The starting design is a 78-residue minibinder that rests its second and third helices against a Bet v I/Major latex protein domain-containing protein from Caryophyllales.

Target: MGVSTYTVVDEASSVAPARLFKALCLDNHNVFPTVTPQVIKSIDFVEGDSTVVGCVKQFNFAEGVPYKYLKSKVNELDVENYYVKYTTFEGDVLGDVLDCVVYEAKIEPNGSGSHYKLTAHFHAKGDAVLSKDDAETGLQSMQMSYKAIEEYLCNNPQACT

Starting binder: SRPARVFADGKLVIEIDLETGEITLNEEILLGLSPKEVWKQFFKAFQLILENAKPEELRHIPSFLERMMEFQKKLREQ

A model of the two together, with the target as the first chain:
């Protein structure tokens, strides 16, 4: 079973770590549909009722996105150090090629702002090979969502405080 | 005005005015492409915004995404 690792985001941000982690992780079920309704229609808890280890969230994509939904489970969560590991284990985003995608997100303080790193580990089925083109398309969508949320936080200083 | 322009096979397909956020699409050409190819053209435009926009001009990103998704929906419905 092959694993391909990609850096999705690795950037400095003027947004403080606690705000950024809250928007991207702890409260993303409210933030993503509010800020990017054109990409993410809704995020529902299918297991649990808050962002904790073991919770499962279903991301429902907006009309126009070539996928319907995905489910992700939080595997590890360290709020104090702004770290989360979560796994997309179900959804048409996986196609016939992927068993799952494991994500690691880490935010480091950087002055009054942050440095955000998001890494994706694509777990292919058997001997399947994920094309670079298909991997990049999924990653590009996540990159666009991140930048929209970061811009929202910059323009709305009281959000996620 | 400060346009950012995306070309496919030498033809202009997407233009964004970085200052105003105004988006012009060559729909005749874009409607002839696959959804994945259209996505690639919009992503090239997005990268041009990130590379060339001033900080205050990034406020146009939500409307760019809205326009992109509206066109993708139109493409899937044809």
């Amino acid at each position: 079973m092959g694993v391909s690792t990609y850096t999705v985001v690795d950037e400095a941000s003027s947004v403080a770590p606690a705000r950024l982690f809250k928007a991207l992780c702890l409260d993303n079920h409210n933030v993503f549909p509010t800020v990017t309704p054109q990409v993410i229609k809704s995020i529902d808890f299918v297991e649990g009722d808050s962002t904790v280890v073991g919770c499962v969230k279903q991301f429902n994509f907006a009309e126009g996105v070539p996928y319907k939904y995905l489910k992700s489970k939080v595997n590890e969560l360290d709020v104090e150090n702004y770290y989360v590991k979560y796994t997309t284990f179900e959804g048409d985003v996986l196609g016939d090629v992927l068993d799952c995608v494991v994500y690691e997100a880490k935010i480091e303080p950087n002055g009054s702002g942050s440095h955000y790193k998001l890494t994706a580990h694509f777990h292919a089925k058997g001997d399947a090979v994920l094309s670079k083109d298909d991997a990049e398309t999924g990653l590009q969508s996540m990159q666009m969502s991140y930048k929209a949320i970061e811009e929202y936080l910059c323009n709305n200083p009281q959000a996620c405080t | 005005s400060r346009p950012a322009r995306v070309f496919a096979d030498g033809k202009l397909v997407i233009e964004i005015d970085l200052e105003t956020g105004e988006i012009t699409l060559n729909e005749e050409i874009l409607l002839g492409l696959s959804p994945k190819e259209v996505w690639k053209q919009f992503f090239k435009a997005f990268q041009l915004i990130l590379e060339n926009a001033k900080p205050e001009e990034l406020r146009h990103i939500p409307s760019f995404l809205e326009r992109m998704m509206e066109f993708q929906k139109k493409l899937r419905e044809q």

All structures and all effects of sequence changes described here are computed predictions, not measurements.

On the target's helical surface, M144 is surrounded by binder W39, F43, F46, L65 and M68. Binder K36 and K40 form salt bridges with target D134 and D133, while the end of helix 3 meets the target loop around G64.

## Round 1: W39->S

Would you expect W39->S to make a stronger or weaker binder?

Result: Weaker, by prediction. In helix 2, W39 lies against target T137, S141 and M144 and hydrogen-bonds to Q140. The serine variant has no reliable pose, perhaps because so small a side chain leaves that surface uncovered.

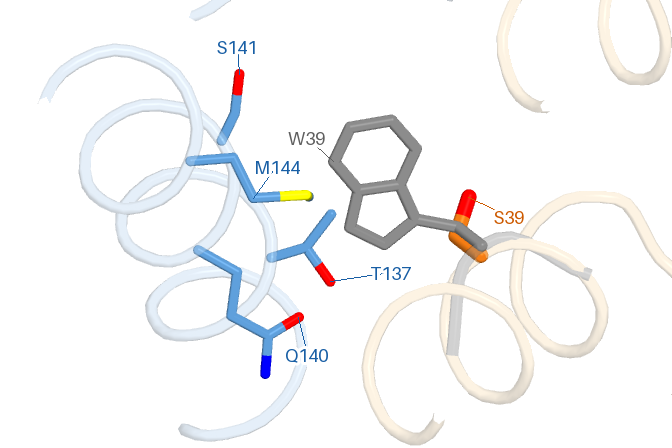
W39->S laid onto the earlier pose, with the old side chain gray, the new one orange, and target T137, Q140, S141 and M144 blue. Here and below, any dashes link polar atoms that lie close in one sampled model; only those that persist from model to model count as bonds in the text.

## Round 2: K40->L

If K40->L were the only difference from the running best, would predicted binding remain the same?

Result: No, it would decrease. Leucine cannot keep this helix 2 lysine's salt bridge to target D133. That is a plausible cause, though the variant's placement is uncertain.

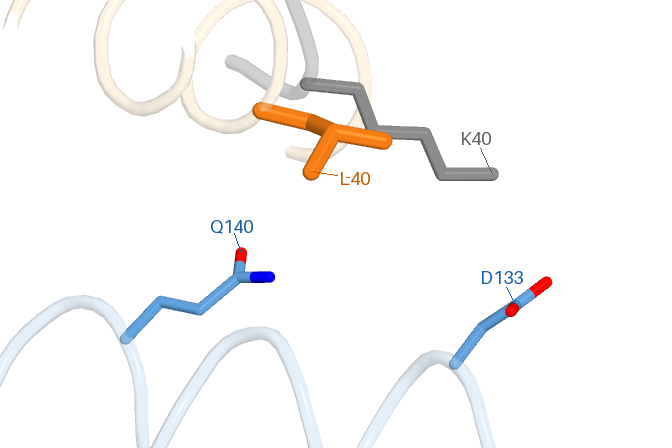
K40->L with target D133 and Q140.

## Round 3: M69->E

Would swapping the running best for the M69->E variant improve predicted binding?

Result: No, it is a lateral change. M69, in helix 3, touches target Q38, G64 and V65. The glutamate variant cannot be placed with confidence, so contacts do not explain why the charge is tolerated. Methionine stays.

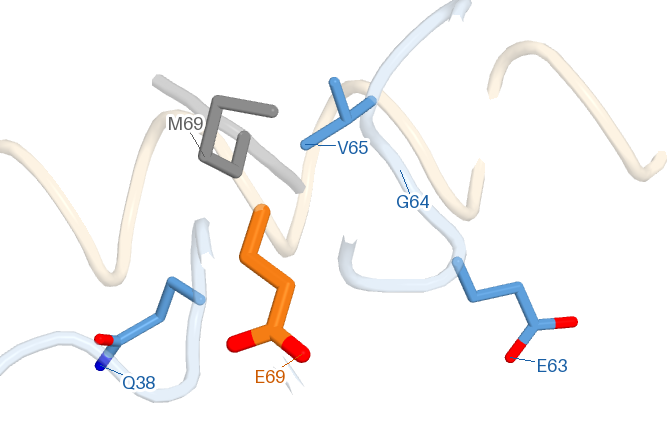
M69->E with target Q38, E63, G64 and V65.

## Round 4: W39->L

Does modelled binding survive W39->L intact?

Result: No, it weakens, and no dependable pose emerges. Leucine is hydrophobic, but it lacks tryptophan's broad ring and its hydrogen bond donor for target Q140. Either loss may matter.

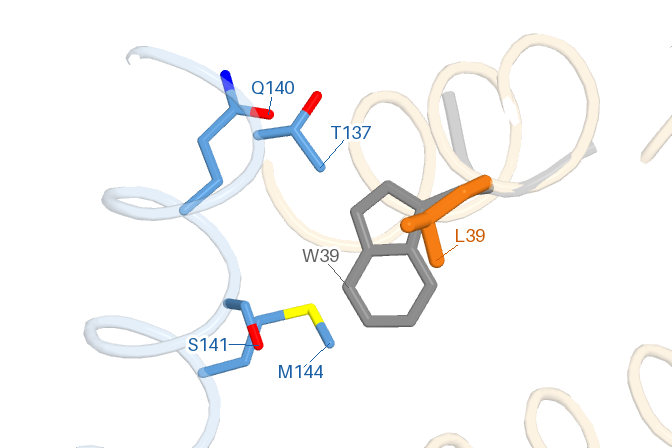
W39->L with target T137, Q140, S141 and M144.

## Round 5: F43->L

Does F43->L raise, lower or preserve predicted binding?

Result: It raises it greatly, and this variant becomes the running best. In helix 2, phenylalanine contacts target Q140 and M144; leucine keeps both and adds T137 and S141. Binder K36 now reaches target P66, binder K40 meets target T137, and binder Q72 hydrogen-bonds to the backbone of target G64, although binder M69 leaves target V65. The smaller side chain may let the helices settle into a better fit.

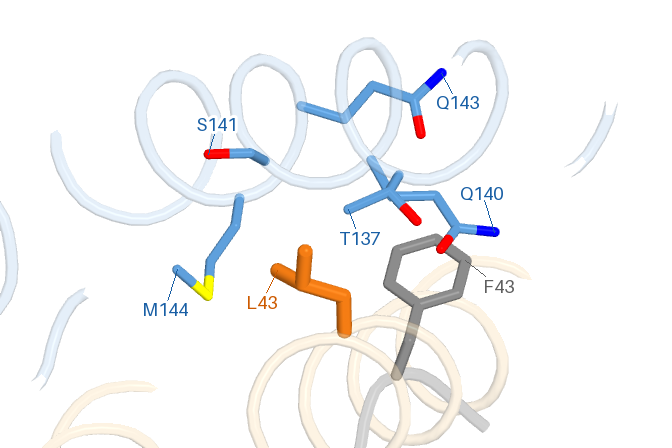
F43->L with target T137, Q140, S141, Q143 and M144.

## Round 6: W39->M

With W39->M, would you predict a stronger or weaker binder?

Result: Far weaker, as modelled. In the running best, W39 now sits among target V39, V65, P66 and M144. Methionine finds no lasting contact there, and binder K36, K40 and L43 each lose some packing. A flexible chain seems a poor substitute for the rigid ring.

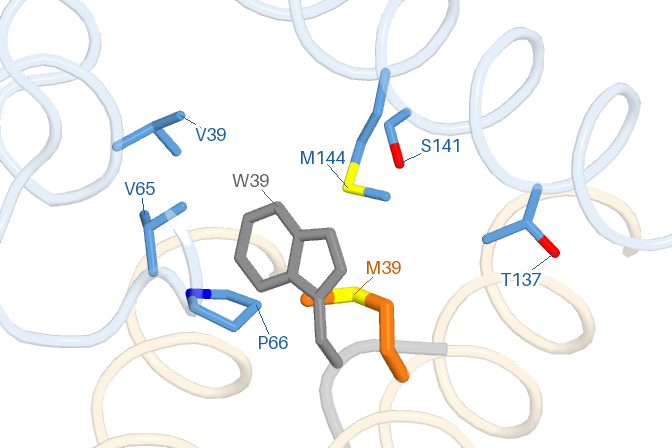
W39->M with target V39, V65, P66, T137, S141 and M144.

## Round 7: W39->E

If only W39->E were made, would computed binding stay the same?

Result: No, it would decrease. The binder adopts a different pose, in which glutamate has no consistent partner on the target. A charged group probably suits the tryptophan's nonpolar site poorly.

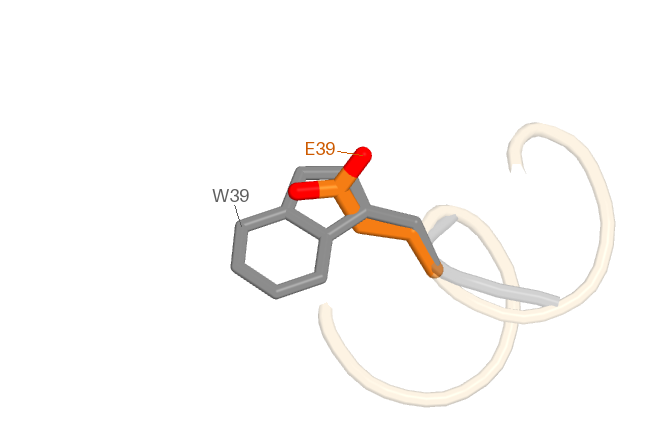
W39->E with the old binder laid onto the new pose, and no target residue near enough to draw.

## Round 8: L58->Y

Would trading the running best for the L58->Y variant improve modelled binding?

Result: Yes, an improvement, and it is carried forward. From helix 3, leucine only grazes target K147 and E151, whereas tyrosine rests against K147. Its longer aromatic side chain plausibly covers the hydrocarbon part of that lysine.

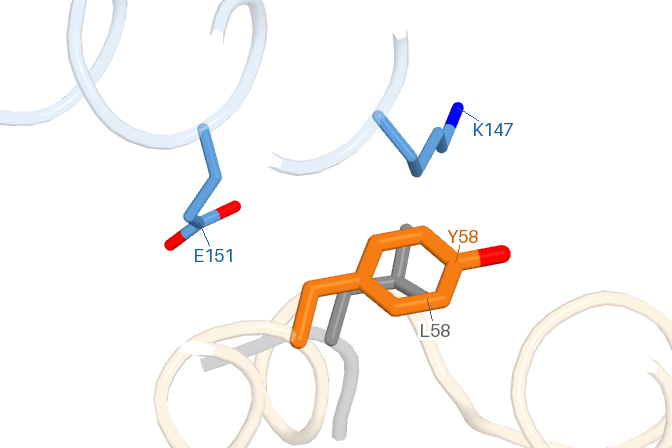
L58->Y with target K147 and E151.

## Round 9: K36->P

Does predicted binding come through K36->P intact?

Result: No, it weakens. Both residues touch target P66, but contacts shift along helix 3: binder Q72 loses target G64, and binder L65 takes over target A148 from binder I61. Proline constrains the backbone, so it may alter helix 2 and with it the binder's seating.

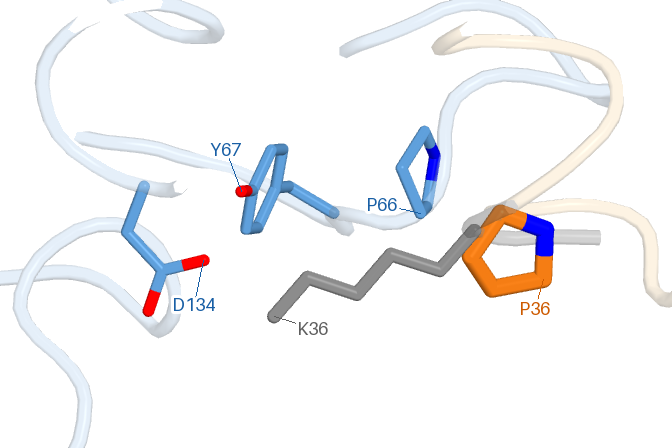
K36->P with target P66, Y67 and D134.

## Round 10: L65->F

Is L65->F expected to raise, lower or preserve binding?

Result: It lowers predicted binding sharply. Either side chain reaches target M144 from helix 3. With phenylalanine, however, binder F46 and I61 lose target K147 and A148 respectively, and the hydrogen bond from binder Q72 disappears. The extra bulk may wedge the surfaces apart.

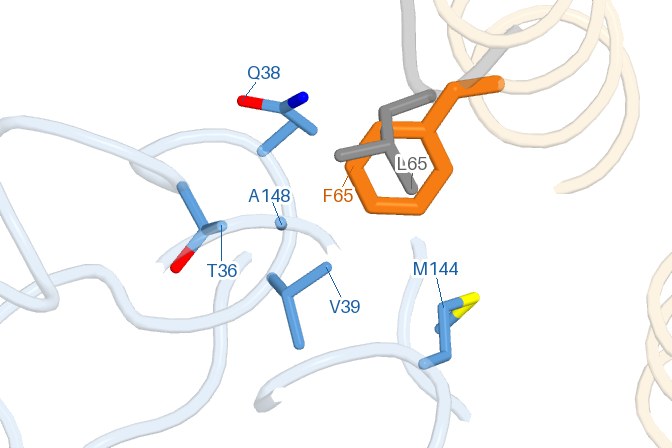
L65->F with target T36, Q38, V39, M144 and A148.

## Round 11: K73->G

Would you expect a stronger or weaker binder from K73->G?

Result: Neither; the prediction is comparable to before. Glycine gives up this helix 3 lysine's contact with target E63, suggesting that the contact contributes little. The running best keeps K73.

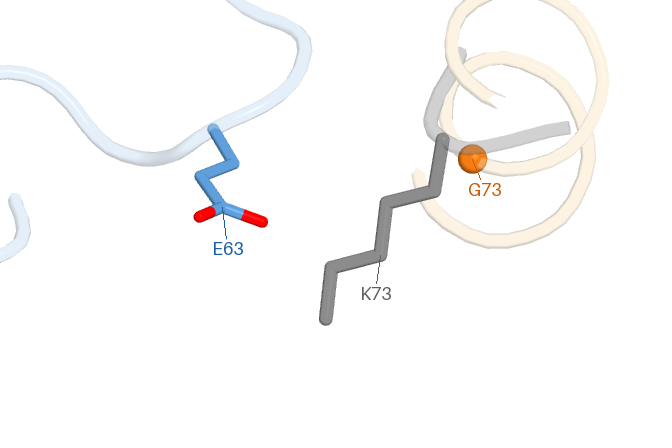
K73->G with target E63.

## Round 12: K36->I

With K36->I as the sole replacement, would modelled binding remain the same?

Result: Yes, about the same. Isoleucine leans on target P66 as lysine does, so a positive charge appears unnecessary here. The replacement is not carried forward.

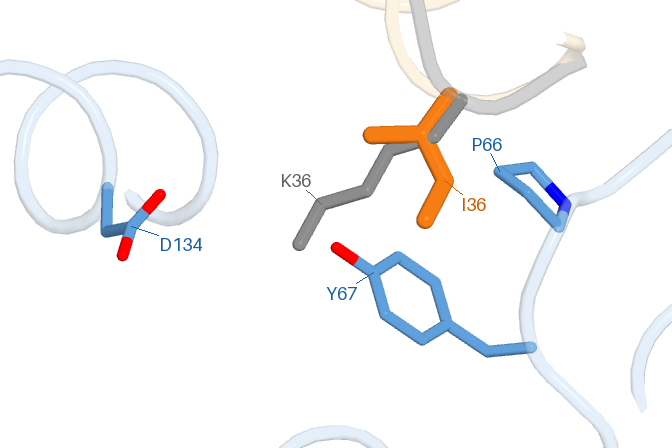
K36->I with target P66, Y67 and D134.

## Round 13: Q47->L

Would the Q47->L variant improve on the running best in predicted binding?

Result: No, a large setback. Glutamine in helix 2 only brushes target Q140 and Q143. Leucine makes fuller contact with Q140, but binder I61 loses target A148 and binder Q72 loses its hydrogen bond. The local gain may come at the expense of the wider fit.

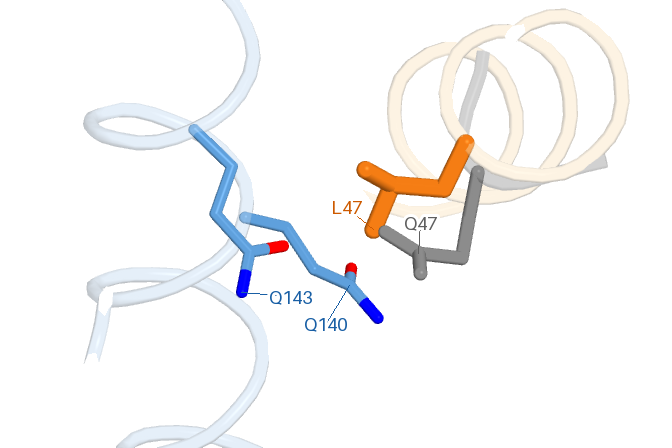
Q47->L with target Q140 and Q143.

## Round 14: Y58->I

Does computed binding survive Y58->I intact?

Result: No, it weakens. Isoleucine fails to hold tyrosine's contact with target K147, and binder I61 again parts from target A148. Like the original leucine, isoleucine is probably too short for this position.

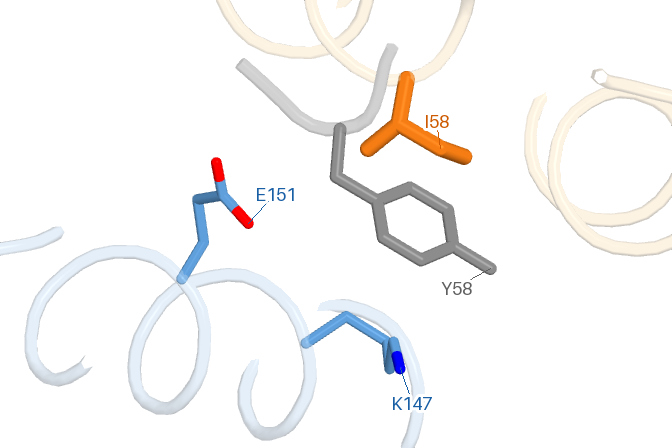
Y58->I with target K147 and E151.

## Round 15: Q47->Y

Does Q47->Y raise, lower or preserve modelled binding?

Result: It lowers it greatly. Tyrosine presses against target Q140 and Q143, which glutamine only skims, and binder K44 gains a salt bridge to target D133. Yet the losses seen with leucine at binder I61 and Q72 recur. This polar patch seems to prefer a light, polar touch.

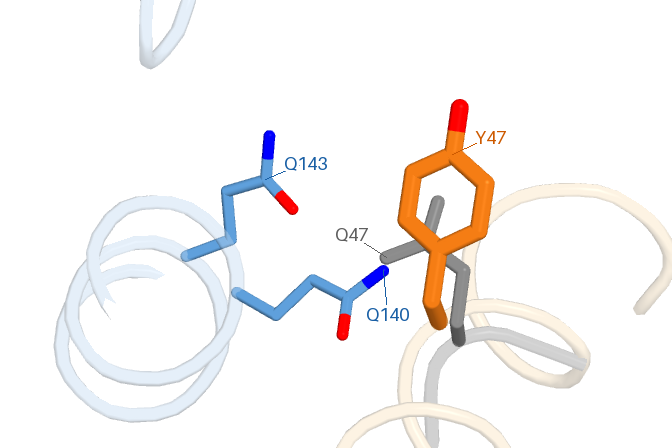
Q47->Y with target Q140 and Q143.

## Round 16: W39->V

If W39->V were made, would you predict a stronger or weaker binder?

Result: Far weaker, by prediction, with no trustworthy pose. In the running best, tryptophan lies against target V65 and P66. Valine probably cannot reach that far, and it is also less suited to a helix.

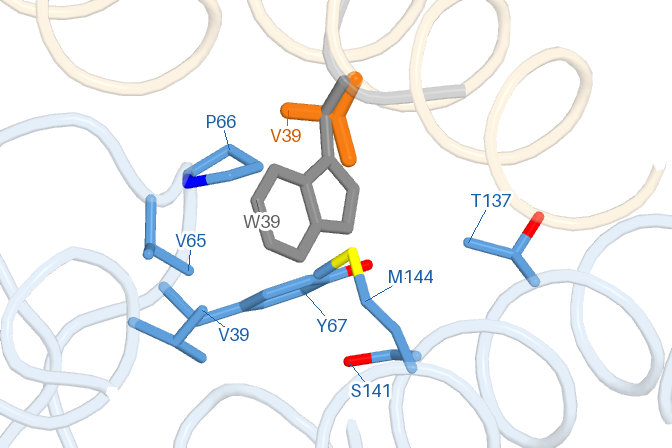
W39->V laid onto the earlier pose, with target V39, V65, P66, Y67, T137, S141 and M144.

## Round 17: M69->Q

If M69->Q were the only difference from the running best, would predicted binding remain the same?

Result: No, it would increase greatly, making this the new running best. Both side chains contact target Q38, but binder K36 now adds target Y67, and binder W39 regains target V39 and M144. A neutral amide may suit this polar neighbour, though the local contacts do not explain so large a gain. Glutamate brings no such benefit in round 3, but it is charged and sits in an earlier design.

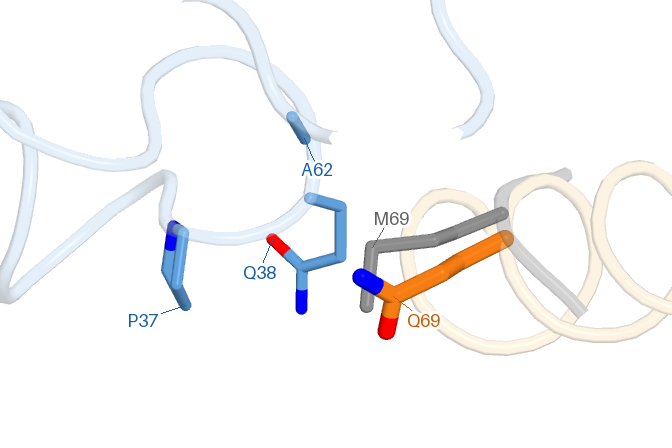
M69->Q with target P37, Q38 and A62.

## Round 18: E66->T

Would swapping in the E66->T variant improve computed binding?

Result: No, it is a sideways move. In helix 3, threonine hydrogen-bonds to target Q38, which glutamate scarcely reaches. Meanwhile binder W39 loses target V39 and binder Q72 loses its hydrogen bond, so the changes may cancel. E66 stays.

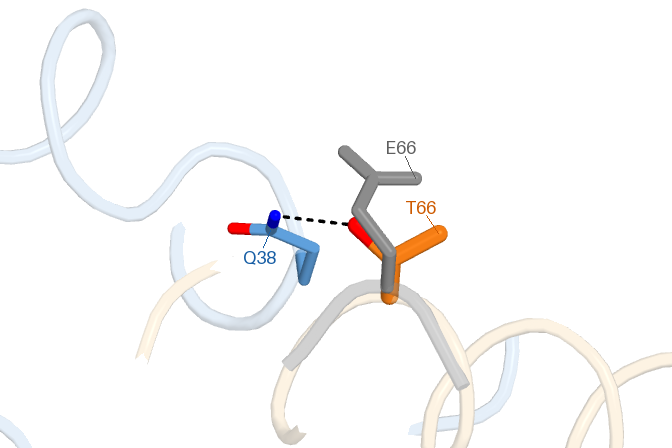
E66->T with target Q38.

## Round 19: R76->M

Does predicted binding survive R76->M intact?

Result: Yes, essentially intact. Near the end of helix 3, methionine keeps arginine's contacts with target E63 and G64 but drops the salt bridge to E63, which therefore seems dispensable. The running best keeps R76.

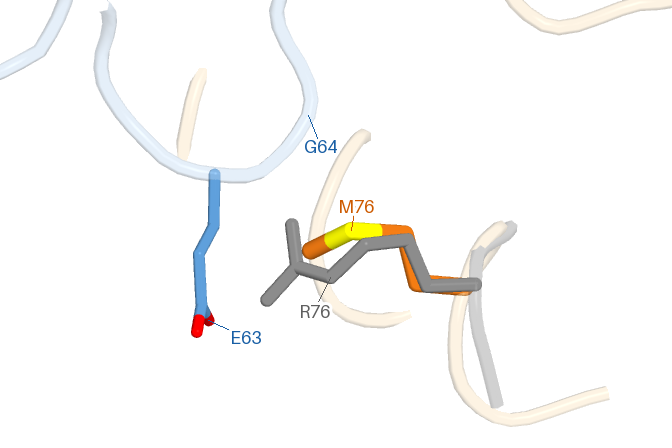
R76->M with target E63 and G64.

## What this target wants

The best design overall carries F43->L, L58->Y and M69->Q. It is predicted to bind far better than the start, and its interface is modelled with confidence.

Final binder: SRPARVFADGKLVIEIDLETGEITLNEEILLGLSPKEVWKQFLKAFQLILENAKPEEYRHIPSFLERMQEFQKKLREQ

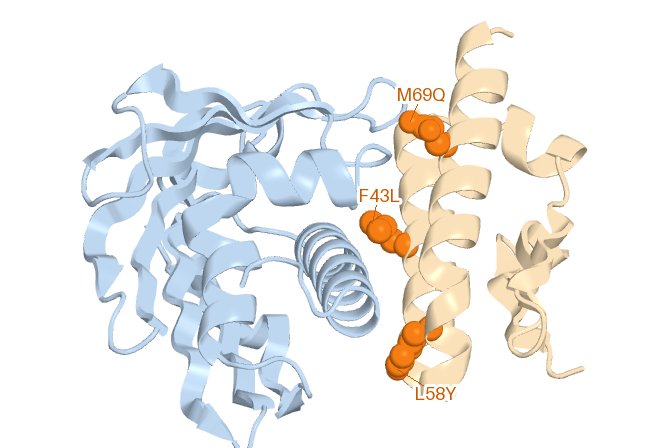
The final complex, with the target pale blue, the binder pale orange, and side chains that differ from the start as orange spheres.

The predictions favor a closely fitted hydrophobic cluster around target M144, formed by binder W39, L43, F46, L65 and M68. Size matters position by position: tryptophan at 39 outperforms every alternative tried, while leucine beats phenylalanine at both 43 and 65. Around this cluster, they favor tyrosine at binder position 58 to reach target K147, and glutamine at 69 beside target Q38. Binder K40, which pairs with target D133, also looks worth keeping.

The predictions argue against proline at binder position 36 and against leucine or tyrosine at 47, where added contact accompanies a much poorer outcome. Binder positions 36, 66, 73 and 76 offer some freedom, accepting isoleucine, threonine, glycine and methionine respectively, one at a time, with little change in predicted binding.